The starting design is a 65-residue minibinder that lays its first two helices against a response regulator from Rhodospirillales, or possibly just one domain of that protein.

Target sequence: MKLLVVEDDPLIGPAVKAVLENAGYTVVGPLRDANKAARLGARERPDLALVDVYLAGGETGLTLARRLWEDNRIPSLLLTGFDHHGEAARDFAIGLLRKPVMPDALVDAIGAVGELLGGLRPSYIPPSLELFRSQAALAEMTAEPAGAHRAHSA

Starting binder sequence: MSKTDKTAIEAIKLAKKKLEEDPDENFDSAYKLVEWLVEFVKSRGSSPQMDKELKELMEMLKKAE

In silico complex, binder last:
């Protein structure tokens, strides 16, 4: 599964990339700039974007997640420290992951979303993960599970 | 050394450089990175270079505290 990572912390972004690559994911990023992230999303066609809500000192991560979905049908998992973003994001994000997010919780959350995108029931949903979409709604968005990238890379 | 190890080590080296330049500005970010990498090493294992770099960063955080 190919992931787009959007995180403006110059230390956490590379660490998130390392954790996800160790779990077997292909990572685009980390990117700090929302406009560049939208352009690379369109070009690289990731299966999922992991987007910090707070970018460049503001909530531009919500706007980015909306653009990724509305323009390119790229689902986003939002990283947030606040509860109030859930209602705002339900129309364009696949879910949210509450900070602080430790490496095992991050890997579990991405795994659950990957199962959901593949038309499966998630086997485990970590407590910090809230999912906004049903399996049926998501199955219409995606043709294949995590293996689609191998066909695309040929 | 794996590509994942190289990426993590680059993050550690950046954290050490930033702490040397401005410990007050970078303490919280470097502390978060250490917490992340300790959990990563526990679950995945480490390498001699990773252990060295992480240990050095942890000592720098103690001094900047």
């Amino acid at each position: 599964m190919k992931l787009l990572v959007v995180e403006d912390d110059p230390l956490i972004g590379p660490a998130v990339k390392a954790v996800l690559e160790n779990a077997g994911y292909t990572v685009v990023g980390p990117l700090r700039d929302a406009n560049k992230a939208a352009r690379l999303g369109a070009r690289e066609r990731p299966d999922l974007a992991l987007v910090d809500v707070y970018l460049a000192g503001g909530e531009t991560g919500l706007t980015l997640a909306r653009r990724l979905w509305e323009d390119n049908r790229i689902p986003s998992l939002l990283l947030t420290g606040f509860d109030h973003h859930g209602e705002a994001a339900r129309d364009f994000a696949i879910g949210l992951l509450r900070k602080p997010v430790m490496p095992d919780a991050l890997v579990d959350a991405i795994g659950a979303v990957g199962e959901l995108l593949g038309g499966l029931r998630p086997s485990y949903i970590p407590p910090s993960l809230e999912l906004f979409r049903s399996q049926a709604a998501l199955a219409e968005m995606t043709a294949e599970p995590a293996g689609a990238h191998r066909a695309h890379s040929a | 050394m794996s590509k994942t190890d190289k990426t993590a080590i680059e993050a550690i080296k950046l954290a050490k450089k930033k702490l040397e330049e401005d410990p007050d500005e970078n303490f919280d970010s470097a502390y978060k990175l250490v917490e992340w990498l300790v959990e990563f090493v526990k679950s995945r294992g480490s390498s001699p270079q990773m252990d060295k770099e992480l240990k050095e960063l942890m000592e720098m955080l103690k001094k900047a505290e």

On the binder's first helix, T4 and T7 rest against target A18, while L14 and A15 cover target L11. The second helix adds L33 to that cluster, sets W36 between the target's A15/V16/V19 surface and its stretch around P103, and reaches target D9 through S29 and K32. Substitutions always refer to the binder, and each design is built on the best so far, the current lead. All structures here are models, and every verdict on binding is a prediction drawn from the modeled interface, with nothing measured.

## Design 1: E21K/W36Y

What happens with E21K/W36Y? Binder E21 has no steady target contact, while W36 touches target A15, V16, V19, P103 and L106 and hydrogen-bonds to the V101 backbone.

Predicted binding is weaker, and the model cannot place the binder reliably. Tyrosine's hydroxyl may sit poorly among nonpolar side chains, though the charge reversal could also contribute.

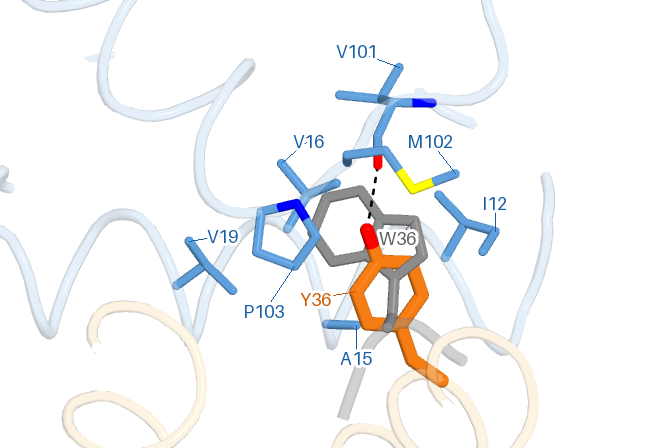
W36Y beside target I12, A15, V16, V19 and V101 to P103, with the old side chain gray, the new one orange and target residues blue. The close-ups each come from a single predicted structure, whose polar contacts are dashed; the text follows the consensus of the predictions, so the two can differ.

## Design 2: N26W/W36F

How does N26W/W36F fare? Binder N26 makes no lasting contact, and W36 occupies the nonpolar patch around target V16 and P103.

This design ranks higher and becomes the current lead. W26 lies against target P10 and L11. F36 gives up L106 and the backbone hydrogen bond but packs against target A15, V16, V19, V101, M102 and P103. Elsewhere, binder S43 gains a hydrogen bond to target D104, and binder K32 loses its salt bridge to D9. Better nonpolar coverage probably helps, but neither substitution can be credited separately.

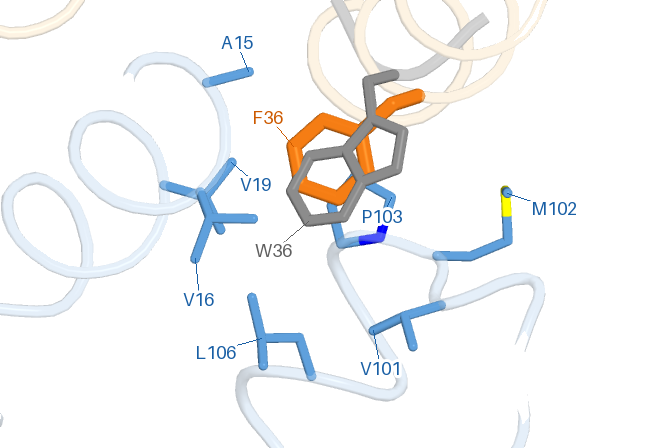
W36F with target A15, V16, V19, V101 to P103 and L106.

## Design 3: T7F/L14I

What does T7F/L14I do to the first helix? Binder T7 rests on target A18, and L14 on target L11.

The pair is predicted to be damaging, and the binder's position becomes uncertain. Phenylalanine may be too bulky, or isoleucine's branch near the backbone may spoil the fit against L11.

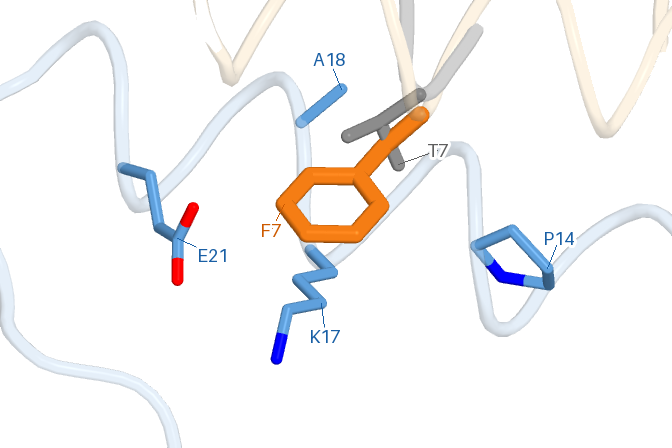
T7F near target P14, K17, A18 and E21.

## Design 4: L33M/F40E

Where does L33M/F40E land? Binder L33 touches target L11, and F40 covers target V19, N22 and P103.

Predicted binding is essentially unchanged, so the lead stays. M33 keeps L11 and reaches target A15, while E40 still touches V19 and P103 and hydrogen-bonds to N22. Binder T7, A11 and L37 also pick up contacts, with target E21, P14 and A15 respectively. These gains may offset the lost ring.

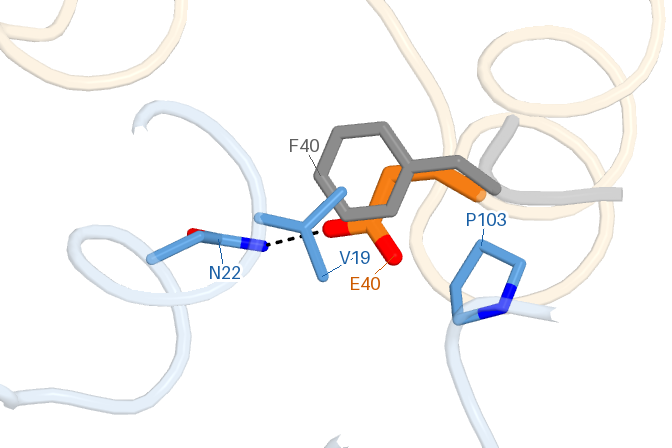
F40E beside target V19, N22 and P103.

## Design 5: L37H

Does L37H matter, given that binder L37 only grazes target A15?

It ranks far lower, with no dependable binding arrangement. So slight a contact does not explain the loss. Leucine may support the binder's own helix packing, which a polar ring could disturb.

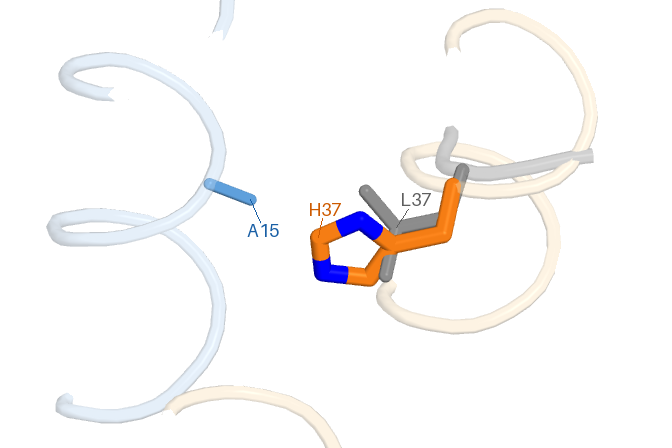
L37H laid onto the lead's pose, with target A15.

## Design 6: E39I

What comes of E39I, where the binder's glutamate lies along target M102 and P103?

Predicted binding is weaker. I39 keeps both neighbors, binder K32 regains its D9 salt bridge and touches target I12, and binder R44 hydrogen-bonds to target N22. These contacts do not account for the drop, though this spot may prefer a flexible, polar side chain.

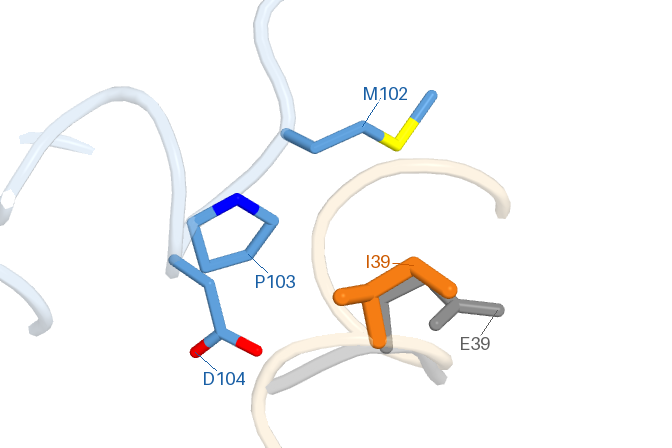
E39I with target M102, P103 and D104.

## Design 7: A15G/L33K

How does the interface respond to A15G/L33K? Both original binder residues press against target L11.

The combination is predicted to be severely damaging, and no convincing complex emerges. Glycine removes a methyl group and tends to loosen helices, while lysine brings charge into a nonpolar cluster. Either could be responsible.

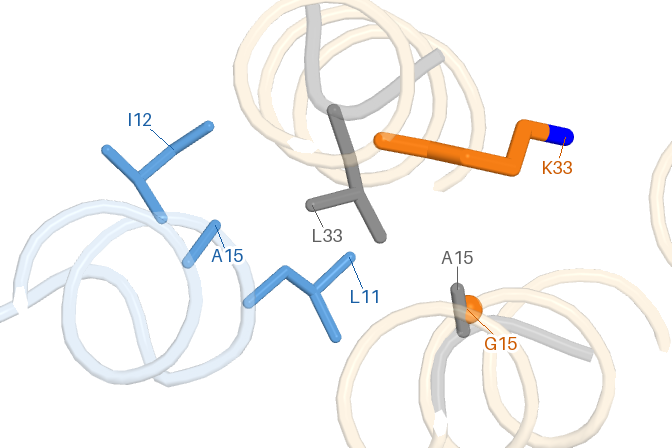
L33K and A15G laid onto the lead's pose, with target L11, I12 and A15.

## Design 8: K3I/L33I

What about K3I/L33I? In the current lead, binder K3 forms a salt bridge with target E21, and L33 meets target L11.

This design falls far below the lead and has no trustworthy pose. Isoleucine cannot replace the salt bridge, and at position 33 it may fit less well than leucine or methionine. The two effects cannot be separated.

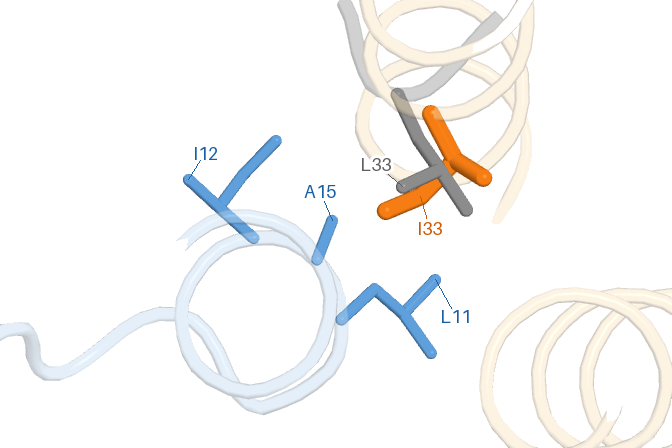
L33I near target L11, I12 and A15.

## Design 9: A15V

What is the effect of A15V alone, at the binder alanine that touches target L11?

Predicted binding is much weaker, and the model no longer settles on a placement. Valine is only modestly larger, so the space is probably tight, and its lower helix propensity may add to the cost.

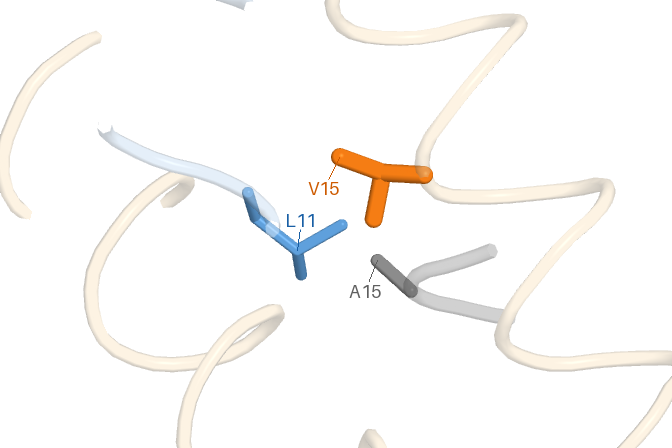
A15V next to target L11.

## Design 10: K3L/A15E

How does K3L/A15E compare? It replaces the binder lysine paired with target E21 and the alanine against target L11.

It ranks much lower, with the docking left unresolved. Glutamate would put bulk and charge where even valine seems not to fit, although the missing salt bridge may matter too.

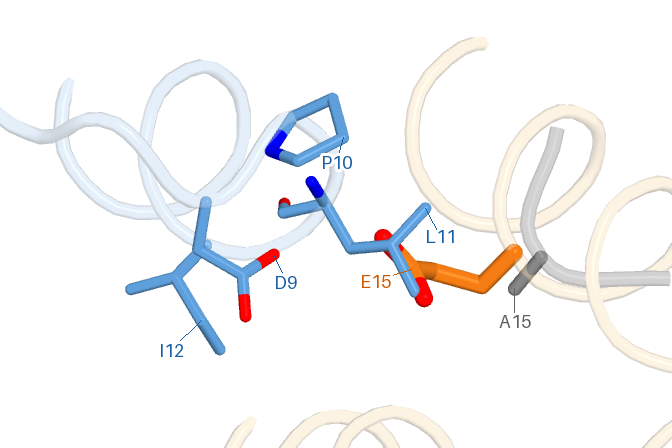
A15E laid onto the lead's pose, with target D9, P10, L11 and I12.

## Design 11: T7E

What changes with T7E, at the binder threonine resting on target A18?

The substitution is predicted to be tolerated, without displacing the lead. E7 forms a salt bridge with target K17 but also sits near the like charge of target E21, which binder T4 now touches. Attraction and repulsion may roughly cancel.

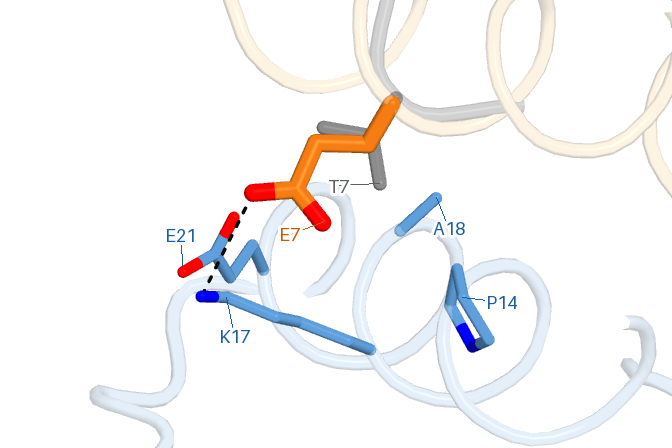
T7E among target P14, K17, A18 and E21.

## Design 12: S29R

What does S29R bring? Binder S29 hydrogen-bonds to target D9 and touches target L11.

Predicted binding is stronger, making this the current lead. R29 packs against D9 and gives up the serine's hydrogen bond and L11 contact. A positive charge beside aspartate plausibly helps, but the model shows no salt bridge, so the reason is uncertain.

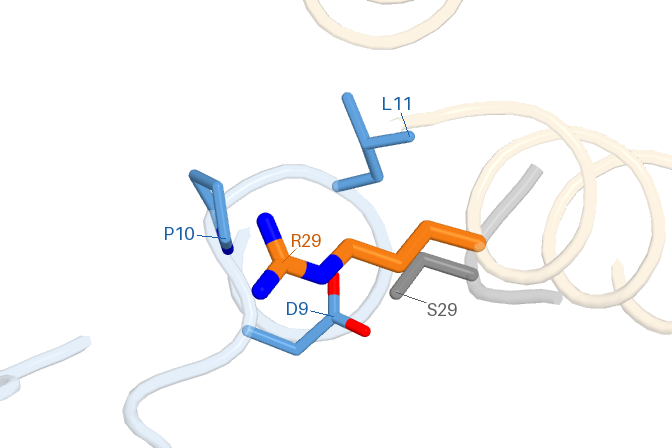
S29R with target D9, P10 and L11.

## Design 13: W26N/F36K

What follows from W26N/F36K? Binder W26 covers target P10 and L11, and F36 fills the patch around target V16, V19 and P103.

The design ranks far lower and cannot be positioned with confidence. Asparagine was already present at position 26 in the starting binder, so burying a lysine is the likelier problem, though both aromatic rings go at once.

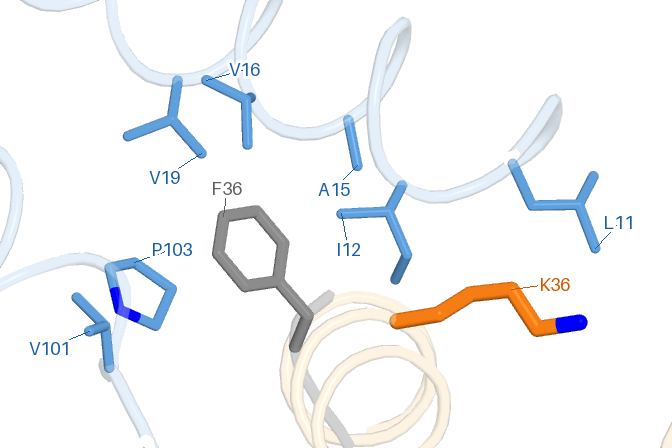
F36K amid target L11, I12, A15, V16, V19, V101 and P103.

## Design 14: F36N/E39L

How does F36N/E39L turn out? Binder F36 and E39 both touch target M102 and P103, with F36 also reaching A15, V16, V19 and V101.

Predicted binding is far weaker, and the modeled placement is unreliable. A small, polar asparagine probably leaves the patch underfilled. Leucine may add to the loss, since isoleucine also ranks below glutamate at position 39.

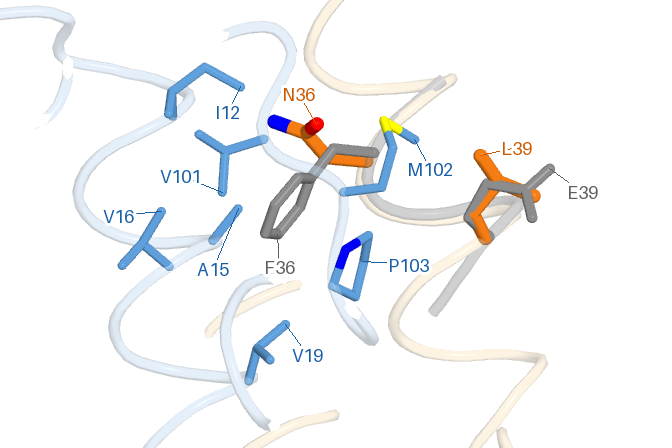
F36N and E39L laid onto the lead's pose, with target I12, A15, V16, V19 and V101 to P103.

## Design 15: E35K/L37Y

What does E35K/L37Y do? Binder E35 just brushes target M102, and L37 has only marginal contact with target A15.

The pair is predicted to be heavily damaging, leaving no clear pose. As with histidine, a ring at position 37 may disrupt the binder's packing, but the charge reversal cannot be ruled out.

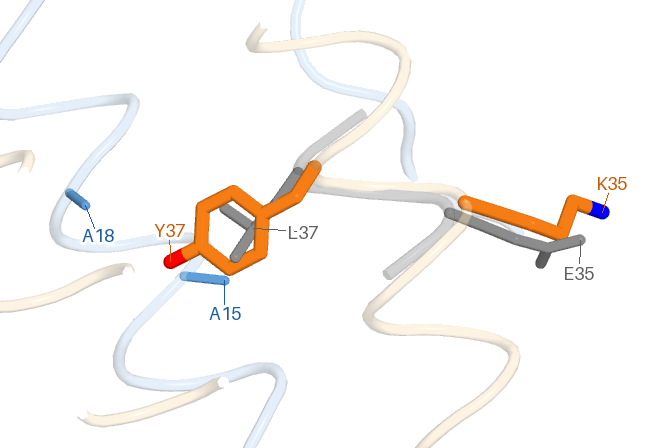
L37Y and E35K with target A15 and A18.

## Design 16: A8I/S43K

Where does A8I/S43K rank? Binder A8 scarcely reaches target A18, and S43 hydrogen-bonds to target D104.

It ranks far higher and takes over as the current lead. I8 packs against A18, and K43 forms a salt bridge with D104. Binder F36 adds target I12, while binder E39 hydrogen-bonds to the D104 backbone despite the nearby like charge. Fuller packing and charge pairing may both contribute, in unknown shares.

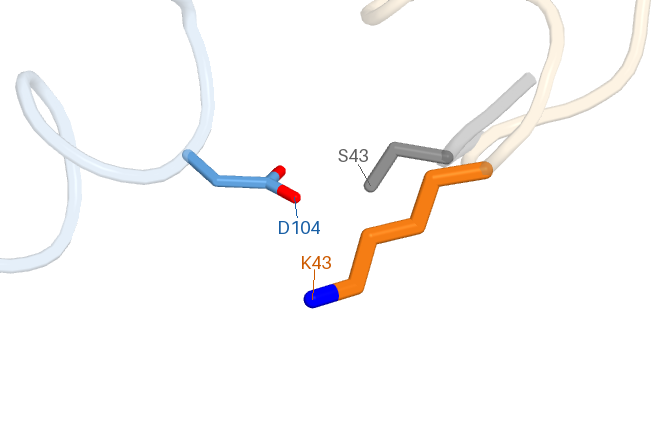
S43K beside target D104.

## Design 17: Q49E

Does Q49E make a difference? Binder Q49 sits on the third helix, with no regular target contact.

Predicted binding holds about level, and the lead is kept. E49 also makes no steady contact, which probably explains why the added charge matters so little.

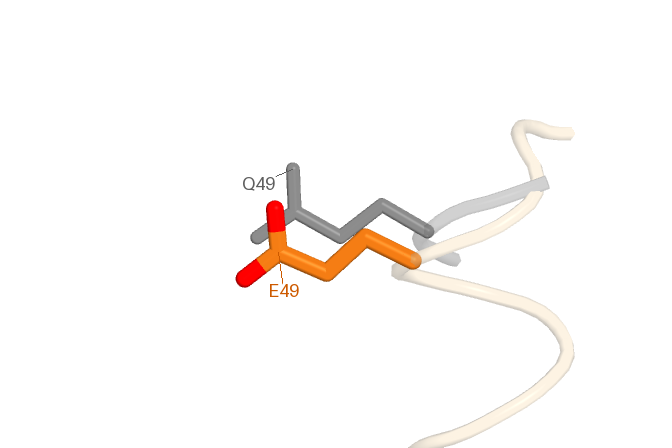
Q49E, with no target residue close enough to draw.

## Design 18: E39Y

What happens with E39Y? Binder E39 now lies along target M102, P103 and D104, hydrogen-bonding to the D104 backbone while close to its negative charge.

Predicted binding is much weaker. Y39 retains M102 and P103 but loses the D104 contacts. The backbone hydrogen bond may be worth more than relief from the repulsion, and the ring may also fit poorly.

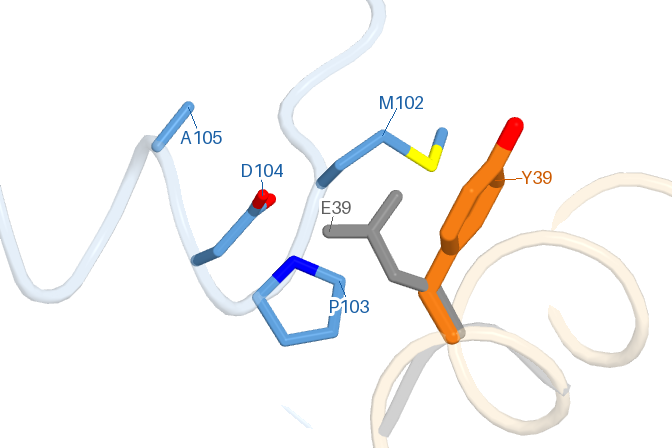
E39Y with target M102, P103, D104 and A105.

## What this target wants

The best design overall is design 16, which carries A8I/N26W/S29R/W36F/S43K. It ranks far above the start and has a confidently modeled interface.

Final binder sequence: MSKTDKTIIEAIKLAKKKLEEDPDEWFDRAYKLVEFLVEFVKKRGSSPQMDKELKELMEMLKKAE

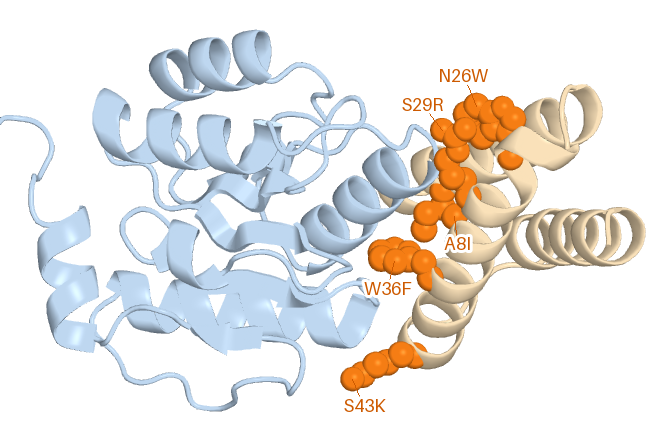
The whole final complex, with the target pale blue, the binder pale orange and side chains that differ from the start as orange spheres.

The predictions favor a nonpolar center. Binder position 36 wants a hydrophobic ring, with phenylalanine in the best design, spanning target I12, A15, V16, V19 and V101 to P103. Around target L11, they favor a small alanine at 15, leucine at 14, leucine or perhaps methionine at 33, and tryptophan at 26. Binder I8 covers target A18, although its benefit, like those of W26, F36 and K43, is seen only in combination.

At the edges, the models favor positive residues beside the target's aspartates, with R29 at D9 and K43 at D104, and a glutamate at 39 that can reach the D104 backbone. Binder positions 7, 40 and 49 appear more forgiving, each accepting glutamate without an overall gain.

The predictions argue against enlarging binder A15, putting polar or charged side chains at 36, swapping E39 for a hydrophobic residue, or placing a ring at 37, even though L37 hardly meets the target.